The target was a DUF2642 domain-containing protein from Bacillales.

Target sequence: MCCFLFGRRLAAKVKALSRQVELLSRQTEHLTERVESLEDQVRTGLIIIPELIEYFGARIGQRVRVGTTFVTLEGVVLATADDGVQLREASGDLVLIPFTNITSVQ

Starting minibinder sequence: NPHPPRRLLMLIISFDPEDEDIGYVDVTYLEDGEIRAIEYRVSRALAERIRREAQELVAAGHGYVADLPRLLSRYFPDLVLNQ

This is the structural model for those sequences.
Amino acid sequence: MCCFLFGRRLAAKVKALSRQVELLSRQTEHLTERVESLEDQVRTGLIIIPELIEYFGARIGQRVRVGTTFVTLEGVVLATADDGVQLREASGDLVLIPFTNITSVQ
Amino acid sequence: NPHPPRRLLMLIISFDPEDEDIGYVDVTYLEDGEIRAIEYRVSRALAERIRREAQELVAAGHGYVADLPRLLSRYFPDLVLNQ
């Protein structure tokens, strides 16, 4: 039975499906954290809208948690642009996120 | 600003852990109020080139919203994102 057929076509399909599942899982996690964040804001009356260039610029090389409109991500800050940030996740993935889609930072 | 048909939400660049010649470019965007995603399976060299060009935008002080969509459209002509 051919293991090399598994290696090429199956791996590509598994990767595509895995990415779809990962996005859905991240979305579920994001919604949970959004609820928790809103509950904290109501309790404390705080607004978490920092100046993002300065926030990430001060944290280059540091691990941050970033909430977006659909997922929450953790990674090390690699760089900031005028309107977005580049992170490296623990997986080694490079993630680029426009500031307009960031809803929270920790 | 006019109502964009496809607005970039996130770009992920990753590399296949088992096949050193393969990379992935994952683009998440908003279209008609829906979050959509496309994954491009590309050569590692192409994924690294896109990464470098995106990093050059950062170093030059360019905006991801304005300039990253044009970069992506250059490599993926069927992907048209608003600025």
């Amino acid at each position: 039975m051919c293991c090399f057929l598994f290696g090429r076509r199956l791996a590509a399909k598994v990767k595509a499906l895995s990415r779809q599942v990962e996005l859905l899982s991240r979305q579920t996690e994001h919604l949970t954290e959004r609820v928790e964040s809103l509950e904290d804001q109501v309790r404390t009356g705080l607004i978490i809208i920092p100046e993002l260039i300065e926030y990430f610029g001060a944290r280059i090389g540091q691990r941050v948690r970033v909430g977006t409109t659909f997922v929450t991500l953790e990674g090390v800050v690699l760089a900031t642009a005028d309107d977005g940030v580049q992170l490296r996740e623990a997986s080694g993935d490079l993630v680029l996120i426009p500031f307009t889609n960031i809803t929270s930072v920790q | 600003n006019p109502h964009p048909p496809r607005r970039l939400l996130m770009l992920i660049i990753s590399f296949d852990p088992e096949d050193e010649d393969i990379g992935y470019v994952d683009v998440t965007y908003l279209e008609d109020g829906e979050i959509r995603a496309i994954e491009y399976r590309v050569s590692r060299a192409l994924a690294e080139r896109i990464r470098r060009e995106a990093q050059e935008l950062v170093a030059a002080g360019h905006g991801y919203v304005a300039d990253l969509p044009r970069l992506l459209s250059r490599y993926f002509p069927d992907l048209v994102l608003n600025q």

Nothing was measured in a laboratory; all structures and outcomes were computed predictions.

The first mutant carried L9Q in the binder's first strand, where leucine had rested against target F70 and N101. Relative to the parent (the best design so far), predicted binding deteriorated. Glutamine stayed against F70 and hydrogen-bonded to target T69 and N101, but these bonds apparently did not replace leucine's nonpolar fit.

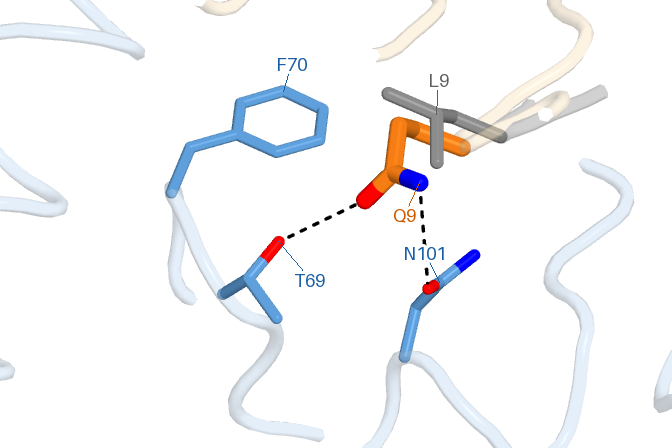
L9Q beside target T69, F70 and N101, with the old side chain gray, the new one orange and target residues blue. Dashes in these pictures mark polar contacts in a single prediction; the text counts only contacts that most of the models share.

I35E, at a third-strand contact with target F70, was paired with Q55E, at a first-helix hydrogen bond to target Q86. This mutant was predicted to be a far worse binder. It could not be placed reliably on the target, leaving the roles of the added charges unresolved.

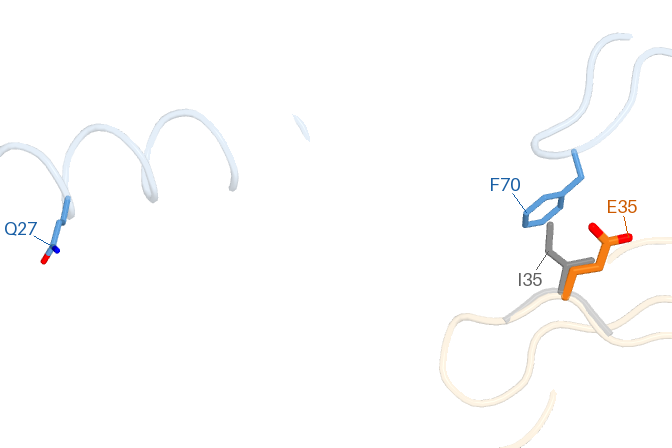
I35E with target Q27 and F70.

Y24W and I35F enlarged strand residues that had touched target K15 and F70, respectively. Carrying both, the binder was expected to attach much less firmly. W24 found no stable partner, while F35 met target T69 and F70. Binder M10 and V65 lost their packing against target V71 and D83, suggesting that the added bulk disturbed the wider fit.

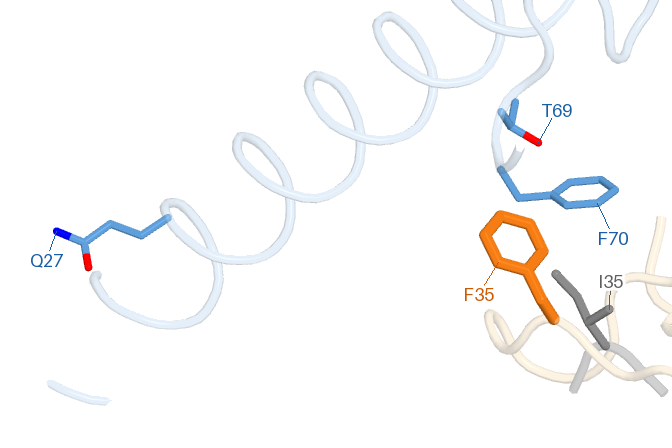
I35F with target Q27, T69 and F70.

I35E, at the same contact with target F70, was next combined with H62K, in a loop that skirted target A81 and D82. When both were introduced, modelled binding loosened. E35 remained against F70, and K62 grazed A81. A carboxylate probably suited the aromatic ring poorly, although neither mutation was tested alone.

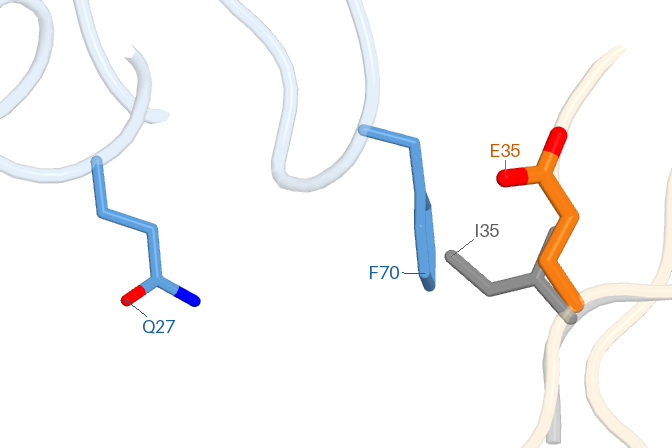
I35E near target Q27 and F70.

V58M lengthened a first-helix residue that lay against target T80. Its predicted effect, judged against the parent, was about neutral, and it was not retained. Methionine spanned target A79, T80 and A81, but the broader contact brought no evident benefit.

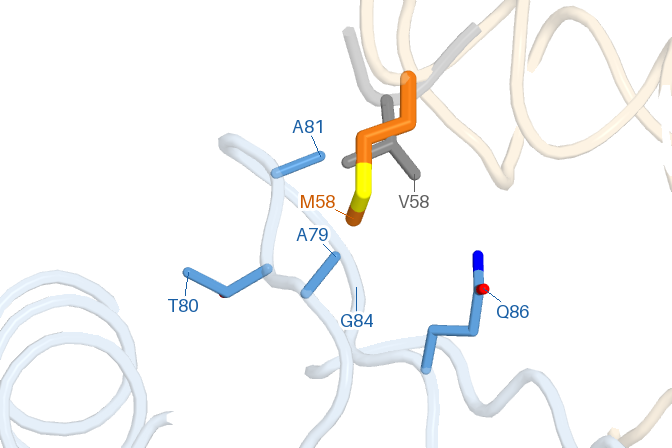
V58M with target A79, T80, A81, G84 and Q86.

T28L replaced a second-strand threonine that leaned on target F70, and G61N a loop glycine at the fringe of target D82. Relative to the parent, computed binding deteriorated sharply. L28 only brushed F70, and N61 made glancing contact with target T80, A81 and D82. Along the binder's first strand, L9 and S14 lost their packing against target N101 and D93, and M10 moved from target V71 to L73. Either mutation could have unsettled the interface, leucine through its bulk or asparagine by restricting a flexible loop.

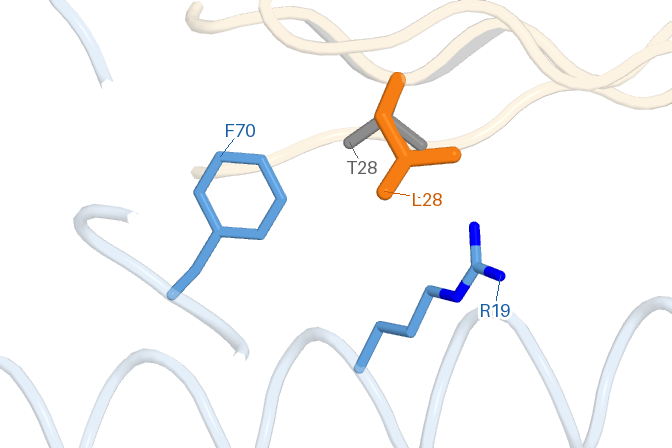
T28L with target R19 and F70, the parent superimposed on the mutant's pose.

V58L placed leucine at the first-helix contact with target T80. The prediction was for a poorer binder, so the starting design remained the parent. Leucine met target A81 instead, and binder Y64 lost contact with target V85. Its branched end may have fitted less readily than compact valine or flexible methionine.

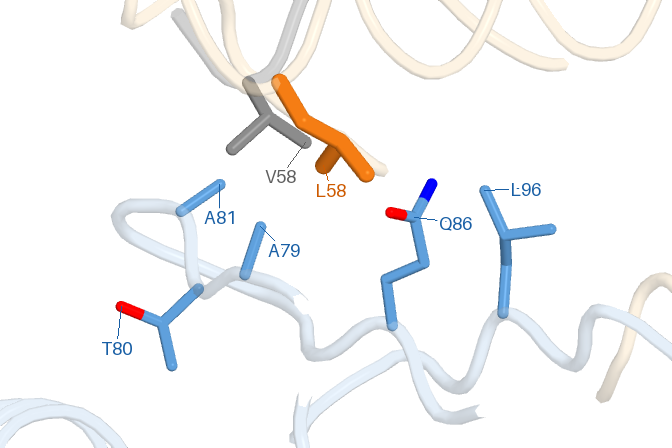
V58L with target A79, T80, A81, Q86 and L96.

G63Y added an aromatic ring to the loop before the second helix, where glycine had made only marginal contact with target D83. Carrying it, the binder was expected to attach more firmly, and this mutant became the parent. Tyrosine lightly touched target L46 and D83, while the neighbouring binder Y64 gained packing against D83. Because the ring's own contacts were slight, the benefit may have come partly from steadying the loop.

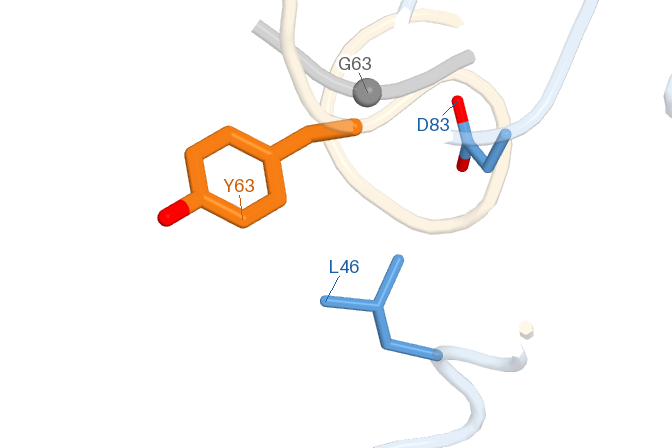
G63Y with target L46 and D83, the parent superimposed on the mutant's pose.

F15M altered a first-strand residue that had no consistent contact with the target. When it was introduced, modelled binding held about steady, and the parent was kept. Methionine only just reached target D93, so the position probably lay too far from the interface for this exchange to matter.

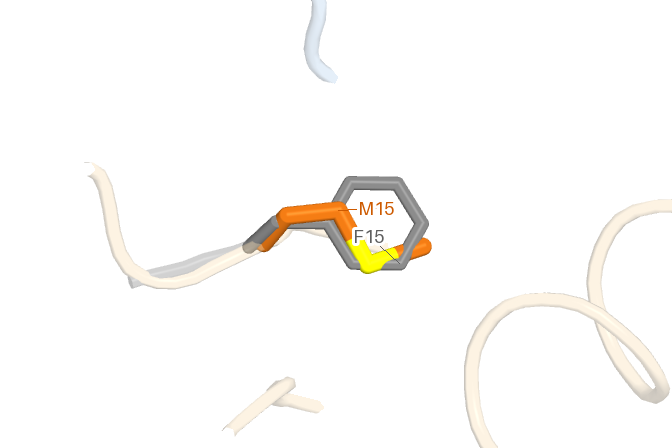
F15M with the parent superimposed on the mutant's pose and no target residue near enough to draw.

R51E reversed the charge of a first-helix residue that rested on target L94, close to the similarly charged target R88. Its predicted effect on binding was an improvement, and it was carried forward. Glutamate formed a salt bridge with R88 and preserved the contact with L94. Turning a repulsion into an attraction was the likely source of the gain.

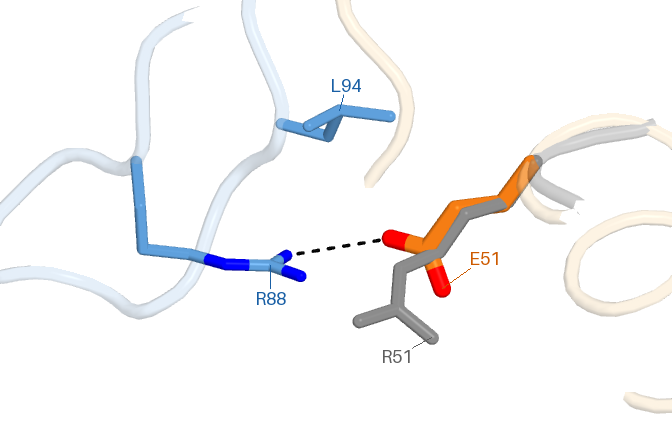
R51E with target R88 and L94, the parent superimposed on the mutant's pose.

I12R was then combined with V58M. In the parent, the first-strand isoleucine lay against target D93 and V95, and the valine against target A79, T80 and A81. Computed binding improved, and the double mutant became the parent. R12 kept both contacts and added salt bridges to target E89 and D93. M58 extended to target V85 and Q86, while binder Q55 lost its packing against Q86. The earlier neutrality of V58M pointed to arginine's pairing with the acidic patch as the likelier cause, but the parent had since changed and I12R was not tested alone.

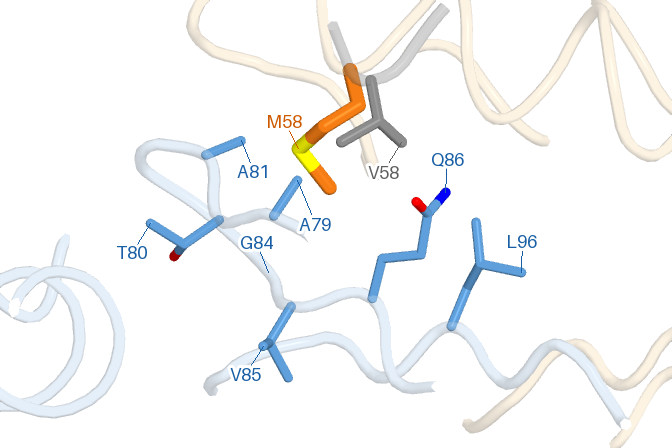
V58M with target A79, T80, A81, G84, V85, Q86 and L96.

R12Q removed the charge that paired with target E89 and D93, and Y64I changed a second-helix residue whose backbone hydrogen-bonded to target D83. This mutant was predicted to be a worse binder and was set aside. Q12 hydrogen-bonded to both E89 and D93 and stayed against target V95. I64 kept the backbone bond and met target G84 and P98. Trading salt bridges for neutral hydrogen bonds plausibly explained the loss, although a cost from Y64I could not be excluded.

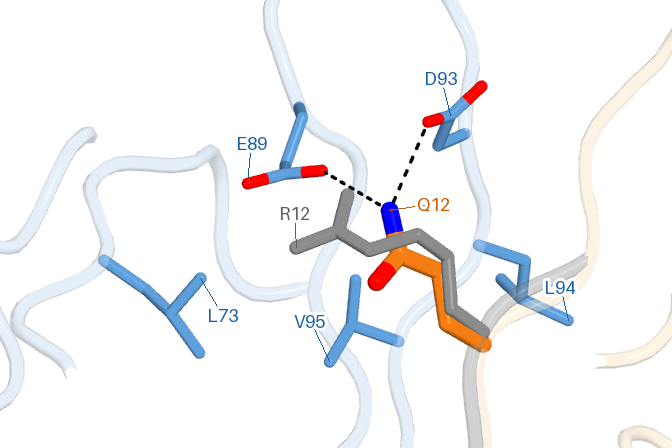
R12Q with target L73, E89, D93, L94 and V95.

L9Y returned to the first-strand leucine beside target F70 and N101. Carrying tyrosine there, the binder was expected to attach less firmly, and leucine was retained. Y9 preserved those contacts, reached target T68 and hydrogen-bonded to target T69, but binder M10 lost contact with target V71, as it also had with L9Q. Both results suggested that bonds to T69 were worth less than the fit that leucine allowed.

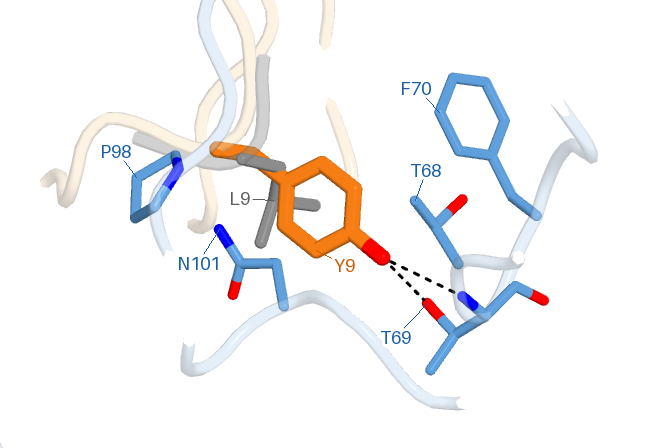
L9Y with target T68, T69, F70, P98 and N101.

I35M and H62I changed the third-strand contact with target F70 and the loop residue bordering target A81 and D82. With both introduced, modelled binding stayed much the same, and neither was kept. M35 still lay against F70, and I62 grazed A81. A flexible nonpolar chain seemed an adequate substitute beside the ring. Binder M10 lost target V71 here too, so that loss alone probably did not explain the earlier declines.

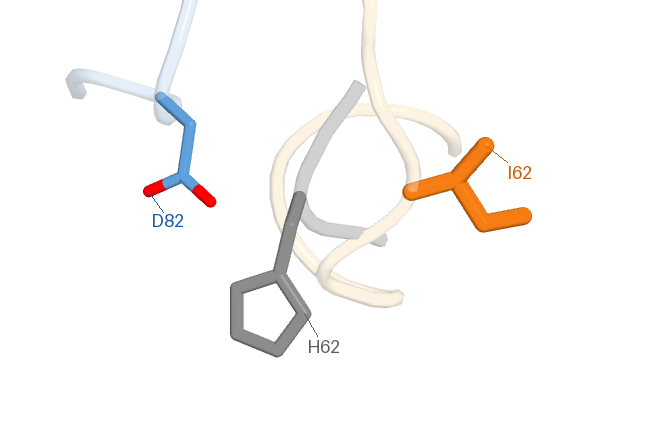
H62I with target D82.

Q83F replaced the binder's C-terminal residue, which had scarcely reached target G45. Its predicted effect, judged against the parent, was about neutral, and glutamine was retained. Phenylalanine settled against target V42, but a contact made by a presumably mobile chain end may have contributed little.

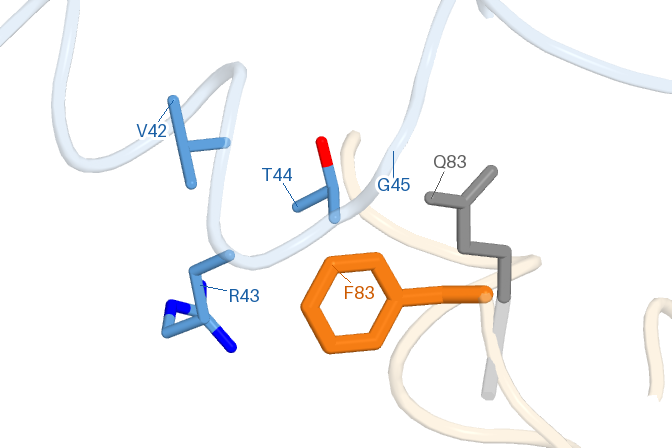
Q83F with target V42, R43, T44 and G45.

Y63R exchanged the loop tyrosine, which in this parent rested against target L46 and I48. Computed binding persisted essentially unchanged, and the parent stood. Arginine lay against target D83 instead. One contact may have compensated for the others, or either side chain may have steadied the loop better than glycine.

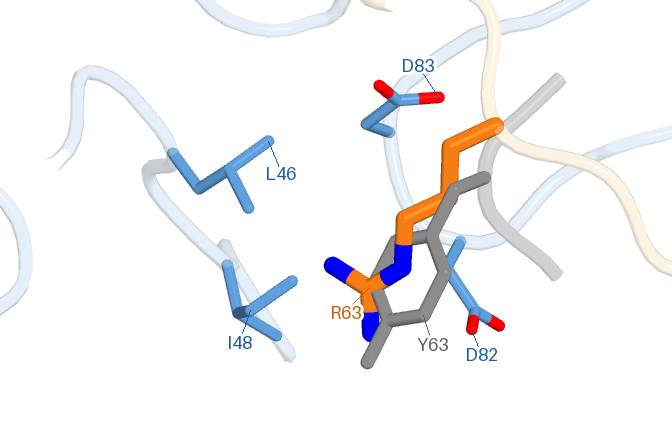
Y63R with target L46, I48, D82 and D83.

The best design overall carried I12R, R51E, V58M and G63Y. It was predicted to bind far better than the starting design, and its interface was modelled with confidence.

Final minibinder sequence: NPHPPRRLLMLRISFDPEDEDIGYVDVTYLEDGEIRAIEYRVSRALAERIEREAQELMAAGHYYVADLPRLLSRYFPDLVLNQ

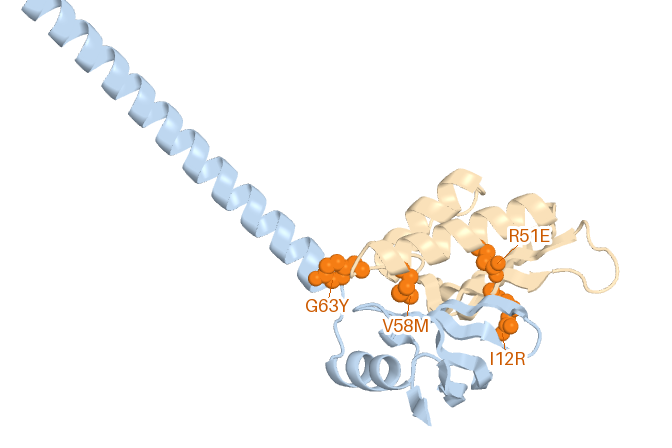
The final complex, with the target pale blue, the binder pale orange and the side chains changed from the start as orange spheres.

The predictions favoured a binder whose first strand paired with a target strand, through backbone hydrogen bonds from binder L11 and I13 to target L96 and L94. Largely nonpolar packing surrounded this pairing: binder L9, M10, T28 and I35 gathered around target F70, M10 also reached target V71, V95 and I97, and binder L68 met target L96. The backbones of binder Y64 and V65 held target D83. Complementary charges were favoured alongside, with glutamate at binder position 51 facing target R88 and, on the evidence of double mutants, arginine at position 12 facing target E89 and D93. Position 58 accepted valine or methionine over target A79 to A81, and position 63 did better with tyrosine than glycine, with arginine serving about as well as tyrosine.

The predictions disfavoured a positive charge beside target R88, leucine at binder position 58, and most changes around target F70. There, glutamine and tyrosine were each poorer than leucine at position 9, and mutants with leucine at position 28 or with glutamate or phenylalanine at position 35 all fared worse, although each carried a second mutation. Around that ring, the predictions favoured keeping side chains uncharged and close to their original size over adding bulk or hydrogen bonds.